# Mutating a minibinder against a Corynebacterium methyltransferase

The target is methylated-DNA--protein-cysteine methyltransferase from Corynebacterium.

Target sequence: MLIDSPIGPLSLSASGTGLTGISFGGPDGPPTPLLLDAARQLADYFAGTRRLFDVPLDLPAAGFRAAAQARLAEIPYGRTVTYAELAAMSGNPRAVRAAGSACATNPLPIIRPCHRVLRSDGSLGGYRGGLDAKRWLLDHEKRMSGTGGAPAQSNRS

Starting binder: MSEEERIVKEVAREVVEILKRKGLGKDLENLKKYGEEAKNAYFIAKMYARYFLYLHGLSSKEARRLMERVAEEAAKL

Co-folded model of the target and the binder:
Amino acid sequence: MLIDSPIGPLSLSASGTGLTGISFGGPDGPPTPLLLDAARQLADYFAGTRRLFDVPLDLPAAGFRAAAQARLAEIPYGRTVTYAELAAMSGNPRAVRAAGSACATNPLPIIRPCHRVLRSDGSLGGYRGGLDAKRWLLDHEKRMSGTGGAPAQSNRS
Amino acid sequence: MSEEERIVKEVAREVVEILKRKGLGKDLENLKKYGEEAKNAYFIAKMYARYFLYLHGLSSKEARRLMERVAEEAAKL
């Protein structure tokens, strides 16, 4: 299912039980109840009214890559970590290149916020959606955190 | 008016309503402006427009075709 966003078109994919992917561009397809819920939560995120996602996920759970990708969701909204810090959070502080690879292969950008991972010098590194998108997402979260007036995430939908 | 025109106007009202309900009055105001504020607000309105067009039973292709008109109608309200 294809949706538009401030960072370009996003293609959402799901299994019968959960989200499996977000692509920057990609195929369109029929909506499902799960995909529509994900699209609404992404609309709320881009609007600044959502900081946390609660859509069901259907992703691999085993191995360092899956562990690092899961740990991305623990990076607070409007905050960043380095690739070395992500590696440490993921159970192997020496696996910095593998943490970078986990970000590059993250199946659920935005929901698992690999845009919040930076190089140690504060430079962006890479991003599957391109560095303009990464910069936009970081600026968006900083703006919505720093004003103090942005509405907090509602548990009501 | 045509069925399509009726749907566009109905969904435009739903977009305005969800923006109000979520406390996004600033984005609603920005839809009537020019420049960067209007651009971001326009994208947000289109995201909600596509969502509601799907709920009205439109295909992905129809929803993509109409979401621009919906956002334009929402800006007039």
């Amino acid at each position: 299912m294809l949706i538009d966003s401030p960072i370009g078109p996003l293609s959402l994919s799901a299994s019968g039980t959960g989200l499996t992917g977000i692509s920057f561009g990609g195929p369109d397809g029929p909506p499902t109840p799960l995909l529509l819920d994900a699209a609404r939560q992404l609309a709320d995120y881009f609007a600044g009214t959502r900081r946390l996602f609660d859509v069901p996920l259907d992703l691999p759970a085993a191995g360092f890559r899956a562990a690092a990708q899961a740990r991305l969701a623990e990076i607070p909204y409007g905050r960043t970590v380095t690739y070395a810090e992500l590696a440490a959070m993921s159970g192997n502080p020496r696996a910095v290149r593998a943490a970078g690879s986990a970000c590059a292969t993250n199946p659920l950008p935005i929901i698992r916020p690999c845009h919040r991972v930076l190089r140690s010098d504060g430079s962006l590194g890479g991003y599957r959606g391109g560095l303009d998108a990464k910069r936009w997402l970081l600026d968006h979260e900083k703006r919505m955190s720093g004003t103090g007036g942005a509405p907090a995430q509602s548990n009501r939908s | 008016m045509s069925e399509e025109e009726r749907i566009v106007k109905e969904v435009a009202r739903e977009v305005v309503e969800i923006l109000k309900r979520k406390g996004l009055g600033k984005d609603l105001e920005n839809l009537k402006k020019y420049g960067e504020e209007a651009k971001n607000a326009y994208f947000i309105a289109k995201m909600y427009a596509r969502y509601f067009l799907y709920l009205h039973g439109l295909s992905s292709k129809e929803a993509r075709r109409l979401m621009e008109r919906v956002a334009e109608e929402a800006a007039k309200l």

All structures and mutation effects here are inferred from computed predictions, not measured.

## Round 1: Y51->W, Y54->I

What happens when two tyrosines in the binder's helix 3 become tryptophan and isoleucine?

Result: The modelled interface deteriorates, so the starting design remains the baseline. W51 keeps the tyrosine's contacts with target L36 and R40 and adds a hydrogen bond to the L36 backbone. I54 still meets target P31 and L36, but loses M1 and a hydrogen bond to the L2 backbone. Binder M47 and R50 also lose packing, so the cost may be spread out.

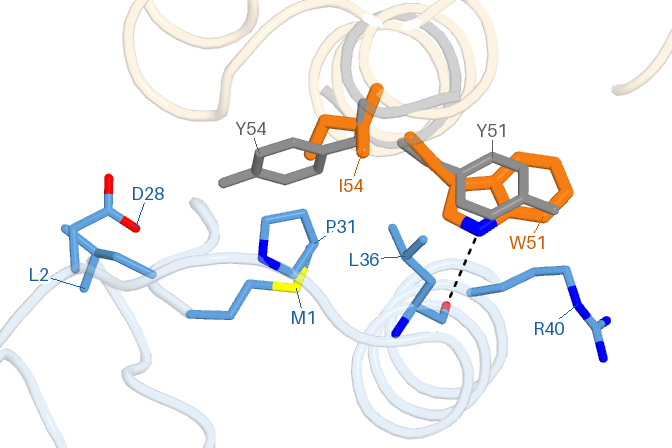
Y54->I and Y51->W near target M1, L2, P31, L36 and R40, with old side chains gray, new ones orange and target residues blue. Here and below, any dashes link polar atoms that lie close in one sampled model; the text goes by what most predictions agree on, which may be fewer bonds.

## Round 2: N40->Q, M67->Q

How does the binder fare with new glutamines in helices 3 and 4?

Result: Predicted binding is stronger, and both mutations enter the baseline. M67 merely rested against target D4, whereas Q67 hydrogen-bonds to it, and an amide plausibly suits that carboxylate better. N40 grazed target P6 and W136; the longer Q40 brushes F46, W136, H140, R143 and M144. Either mutation could be responsible.

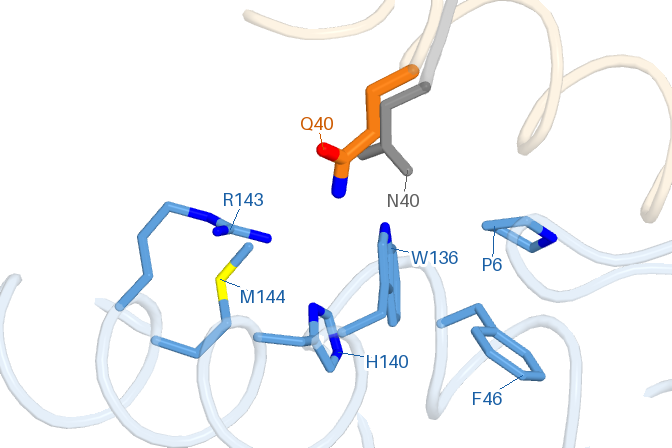
N40->Q near target P6, F46, W136, H140, R143 and M144.

## Round 3: I18->R, Y54->H

What follows from an arginine in helix 1 and a smaller ring in helix 3?

Result: The pair is predicted to stabilize the complex and is carried forward. I18 had no lasting target contact, while R18 forms a salt bridge with target D44. H54 retains target P31 and L36 but gives up M1 and the L2 backbone bond, and binder R50 loses its bridge to target D4. The new charge pair may outweigh these losses, though it is not tested alone.

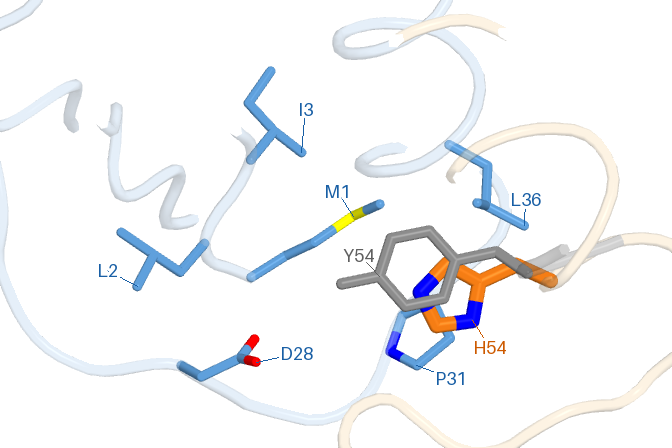
Y54->H near target M1, L2, D28, P31 and L36.

## Round 4: G25->E, E36->P

What do a glutamate in helix 2 and a proline in a loop do?

Result: The modelled interaction gets much weaker, and the baseline stays. Neither position holds a steady target contact before or after, yet the binder shifts on the target. Contacts do not explain this; losing a flexible glycine or gaining a rigid proline might alter the binder's shape.

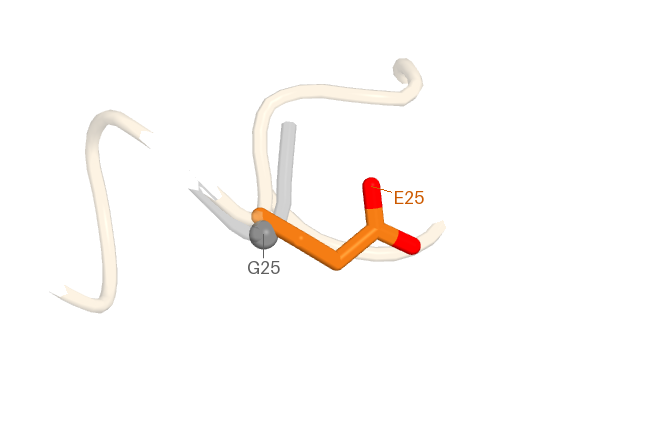
G25->E, with the old binder laid onto the new pose.

## Round 5: R18->K, Q40->W, I44->F, Y51->Q

How does a lysine in helix 1 combine with two added rings and one removed in helix 3?

Result: This set is expected to reduce affinity sharply and is dropped. The binder can no longer be placed reliably, so its new contacts are unknown. Previously, R18 paired with target D44, Q40 grazed F46, W136 and R143, I44 lay against F46 and A47, and Y51 covered L36 and R40. Crowding at binder positions 40 and 44, or lost coverage at 51, could contribute.

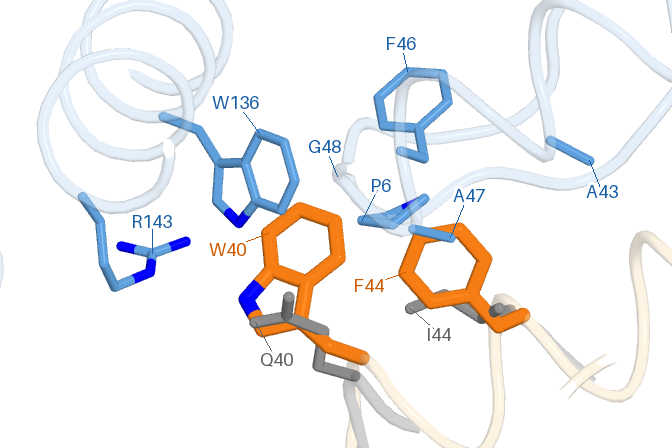
Q40->W and I44->F, laid onto the earlier design's pose, near target P6, F46, A47, W136 and R143.

## Round 6: I44->T, L55->E

What if two hydrophobic residues of helix 3 turn polar?

Result: Predicted binding is far weaker, leaving the baseline unchanged. I44 nestled against target F46 and A47, but T44 only skims A47. E55 loses the leucine's faint contact with target L36. Both target patches are nonpolar, so smaller or charged side chains probably serve them poorly.

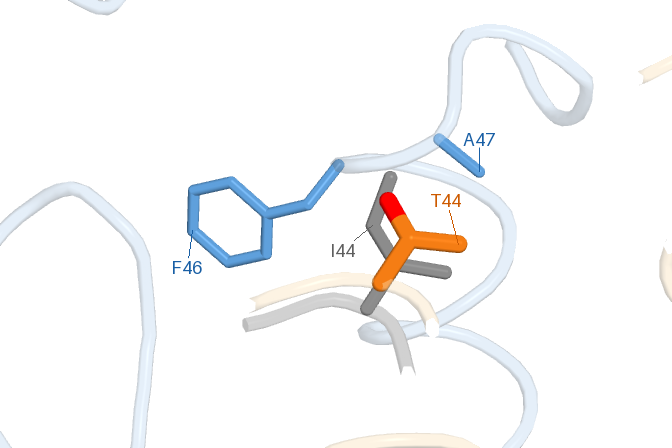
I44->T beside target F46 and A47.

## Round 7: K26->L, R64->Q

What comes of removing positive charges from helices 2 and 4?

Result: The mutations are predicted to destabilize the complex and are not kept. R64 formed a salt bridge with target D28, which the shorter, neutral Q64 hardly reaches. Binder position 26 has no steady target contact either way, making the lost bridge the likelier cause.

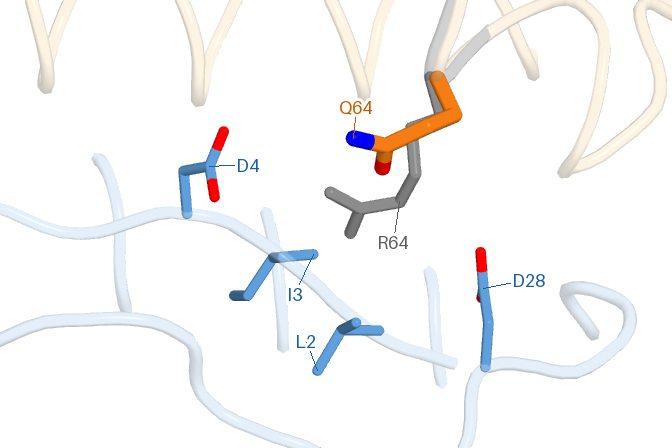
R64->Q near target L2, I3, D4 and D28.

## Round 8: L19->F, E36->P, K61->E, A71->V

What is the effect of mutating helix 1, a loop and helix 4 together?

Result: The modelled interface improves, and all four mutations join the baseline. None of these positions steadily touches the target before or after, so contacts offer no explanation; an effect on the binder's own fold is possible. E36->P also appeared in round 4, which suggests that the setback there involved G25->E.

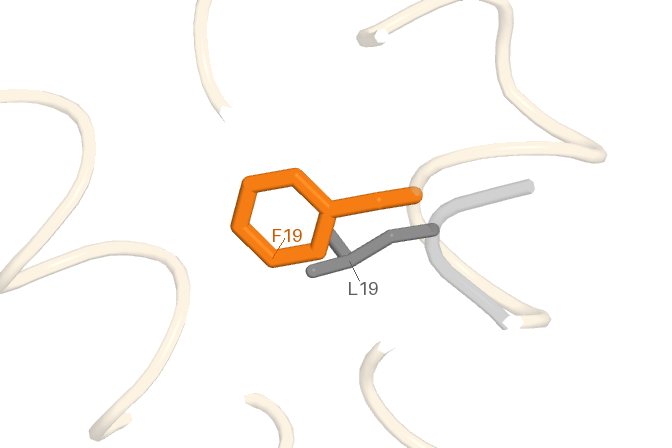
L19->F, with no target residue close enough to be drawn.

## Round 9: F43->W, H54->F

How do larger rings at two helix 3 positions perform?

Result: The modelled interaction gets weaker, so the baseline stands. W43 covers target D4, S5 and P6 as F43 did, and F54 adds M1 to the histidine's P31 and L36. Binder R50 and S60 gain polar contacts, but binder K46 loses its salt bridge with target D4, and binder I44 leaves target F46. The added bulk may unsettle these neighbours.

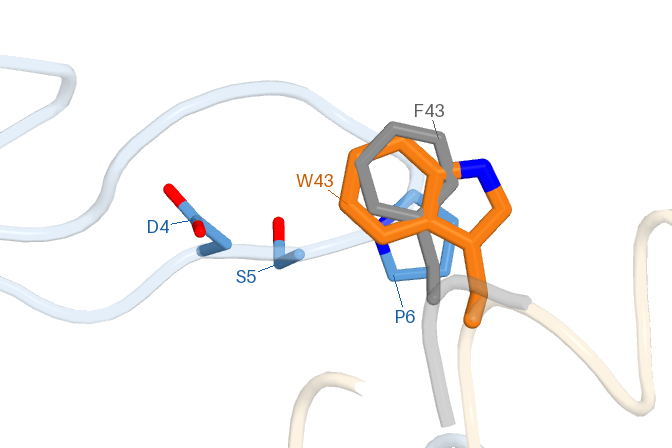
F43->W beside target D4, S5 and P6.

## Round 10: R21->Q, F43->L, K46->E, Y51->F

What happens when a helix 1 arginine turns neutral while helix 3 loses a ring, reverses a charge and sheds a hydroxyl?

Result: Predicted binding is much weaker, and the set is discarded. No dependable placement emerges. In the baseline, R21 grazes target S157, F43 covers D4 to P6, K46 pairs with D4, and Y51 meets L36 and R40. E46 would put an acid beside target D4, so repulsion is one candidate cause.

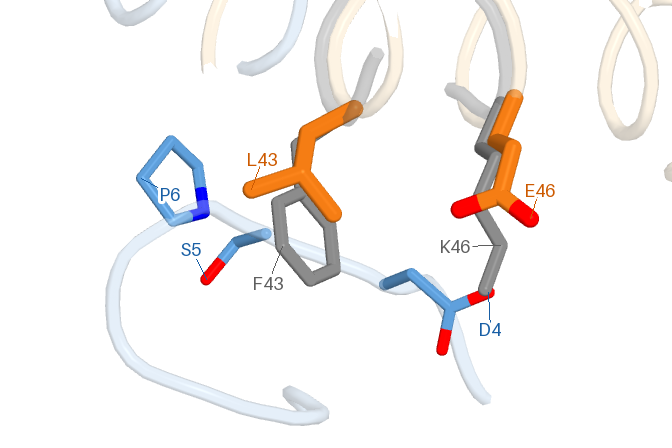
F43->L and K46->E near target D4, S5 and P6.

## Round 11: K22->L, F43->P

What do a leucine in helix 1 and a proline in helix 3 bring?

Result: The modelled interface holds about level, and the baseline is retained. L22 keeps target T49 but loses the lysine's salt bridge to D44 and hydrogen bond to the S154 backbone. P43 keeps target S5 and P6 but not D4. New contacts from binder Q40 to target W136, and binder Y48 to the target D44 backbone, may compensate.

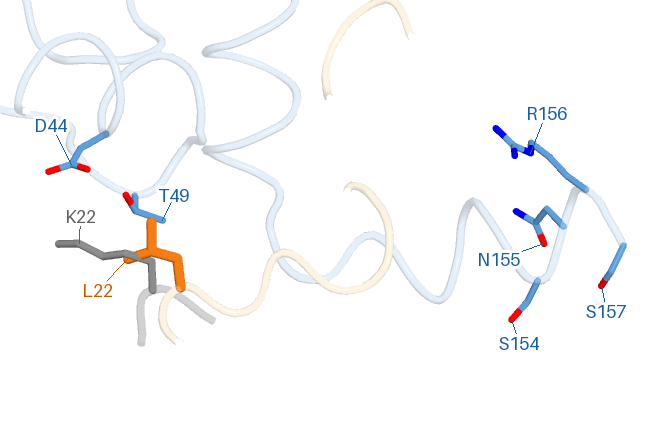
K22->L near target D44, T49 and S154.

## Round 12: K22->L, L24->V, F43->N, Q67->H

How does that same leucine fare alongside mutations in helices 2, 3 and 4?

Result: The combination is expected to reduce affinity and is set aside. L22 again keeps only target T49, and the shorter V24 holds A47 but loses T49. N43 meets target S5 and P6 without D4, while H67 preserves the hydrogen bond to D4. Since round 11 tolerated L22, reduced packing at binder position 24 or polarity at 43 seems more likely to matter.

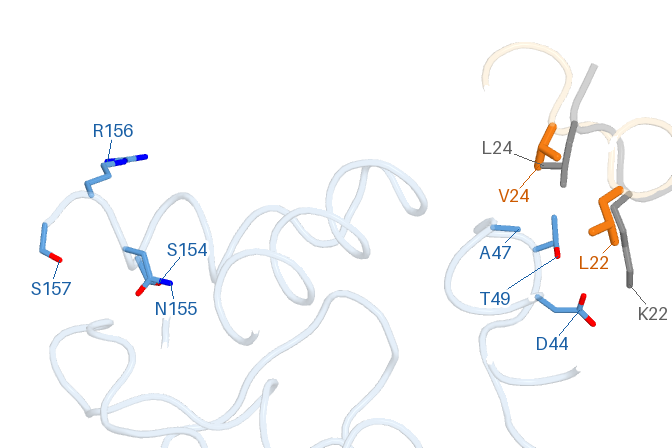
K22->L and L24->V near target D44, A47, T49 and S154.

## Round 13: R21->L, K46->D

What if a helix 1 arginine becomes hydrophobic and a helix 3 lysine becomes acidic?

Result: The modelled interface deteriorates, and neither mutation is kept. L21 loses a marginal contact with target S157. D46 replaces the salt bridge to target D4 with two negative charges close together, and binder M47 and Q67 also lose hold of D4. As in round 10, repulsion is a reasonable inference.

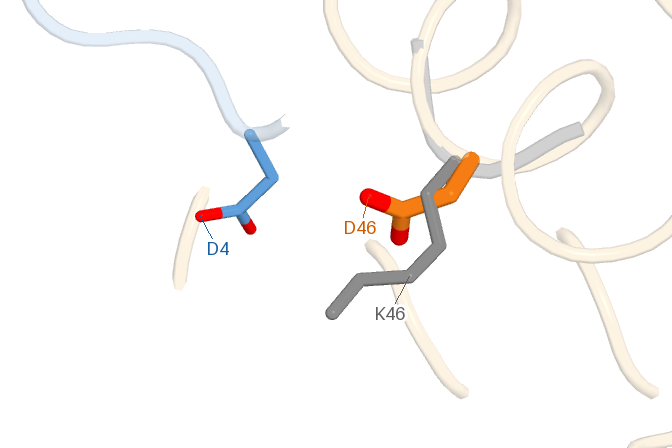
K46->D beside target D4.

## Round 14: Q40->E, H54->R

What follows from adding an acid and a base to helix 3?

Result: This pair is predicted to destabilize the complex severely, so the baseline remains. Q40 by now hydrogen-bonds to the target F46 backbone, whereas E40 only brushes R143. R54 leaves target P31 and L36 for M1, backbone bonds to L2 and G29, and a salt bridge with D28. Binder L24, I44 and K46 each lose packing. The new polar bonds apparently cannot offset the losses.

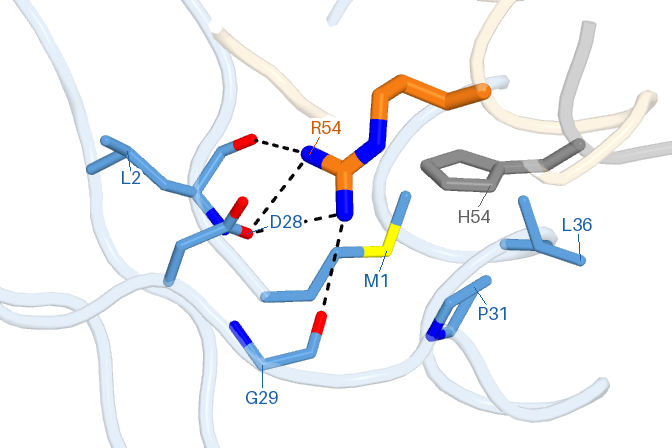
H54->R near target M1, L2, D28, G29, P31 and L36.

## Round 15: R21->Y, I44->L

How do a tyrosine in helix 1 and a leucine in helix 3 compare with the baseline?

Result: Predicted binding is essentially unchanged, and neither is adopted. Y21 rests against target S157, which R21 only grazed. L44 meets target F46 and A47 just as I44 did, suggesting that this patch accepts either similarly sized hydrophobic side chain.

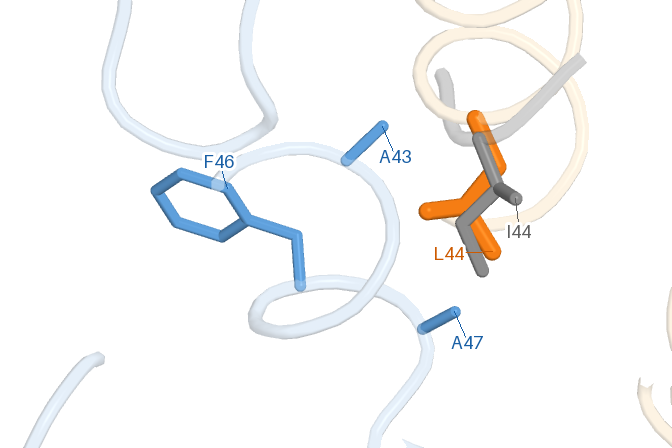
I44->L near target A43, F46 and A47.

## Round 16: I44->L, Y48->W, S60->E, Q67->M

What happens when that leucine accompanies a neighbouring tryptophan and two helix 4 mutations?

Result: The modelled interaction gets far weaker, and the set is dropped. The binder's position becomes too uncertain to read contacts. Previously, Y48 lay against target A43 and hydrogen-bonded to D44, S60 bonded to the G29 backbone, and Q67 to D4. L44 was tolerated in round 15, so suspicion falls on the other three, each of which removes a hydrogen-bonding hydroxyl or amide.

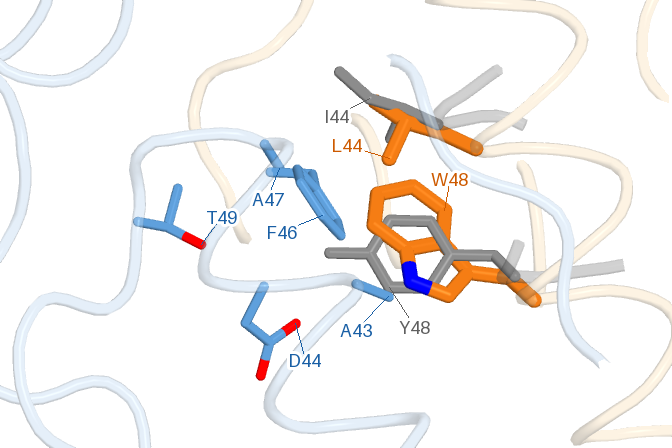
Y48->W and I44->L near target A43, D44, F46, A47 and T49.

## What this target wants from a binder

The best design comes from round 8 and carries I18->R, L19->F, E36->P, N40->Q, Y54->H, K61->E, M67->Q and A71->V. Its interface is confidently modelled, and its predicted binding is far stronger than the starting design's.

Final binder: MSEEERIVKEVAREVVERFKRKGLGKDLENLKKYGPEAKQAYFIAKMYARYFLHLHGLSSEEARRLQERVVEEAAKL

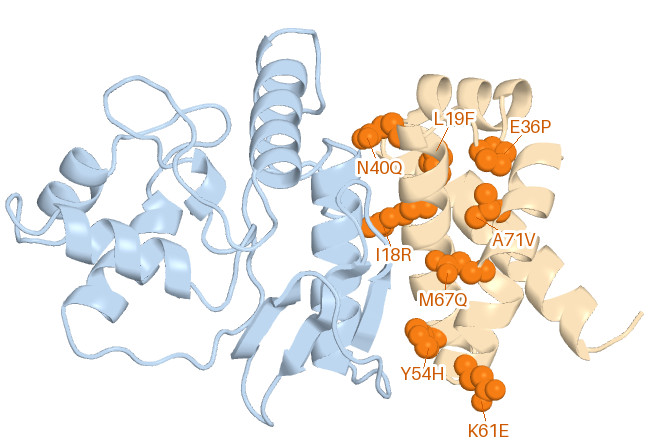
The final complex, with the target pale blue, the binder pale orange and side chains that differ from the start as orange spheres.

The predictions favor a hydrophobic centre on helix 3. Binder M47 spans target S5, L42, A43 and F46, and binder position 44 suits isoleucine or leucine against target F46 and A47. Binder F43 covers target S5 and P6, although proline is tolerated in one pairing. Binder Y51 and H54 flank target L36, and from helix 2, binder L24 covers target A47 and T49.

Around this centre, they favor positive charges and hydrogen-bond donors facing the target's aspartates: binder R18, K22 and Y48 at D44, K46 and Q67 at D4, and R50 and R64 at D28. Of these, K22 appears replaceable. Binder Q40 and S60 add hydrogen bonds to the target backbone.

The predictions disfavor an acid at binder position 46, threonine at 44, loss of the charge at 64, and larger rings along helix 3. Because mutations always came in groups, each of these preferences remains an inference.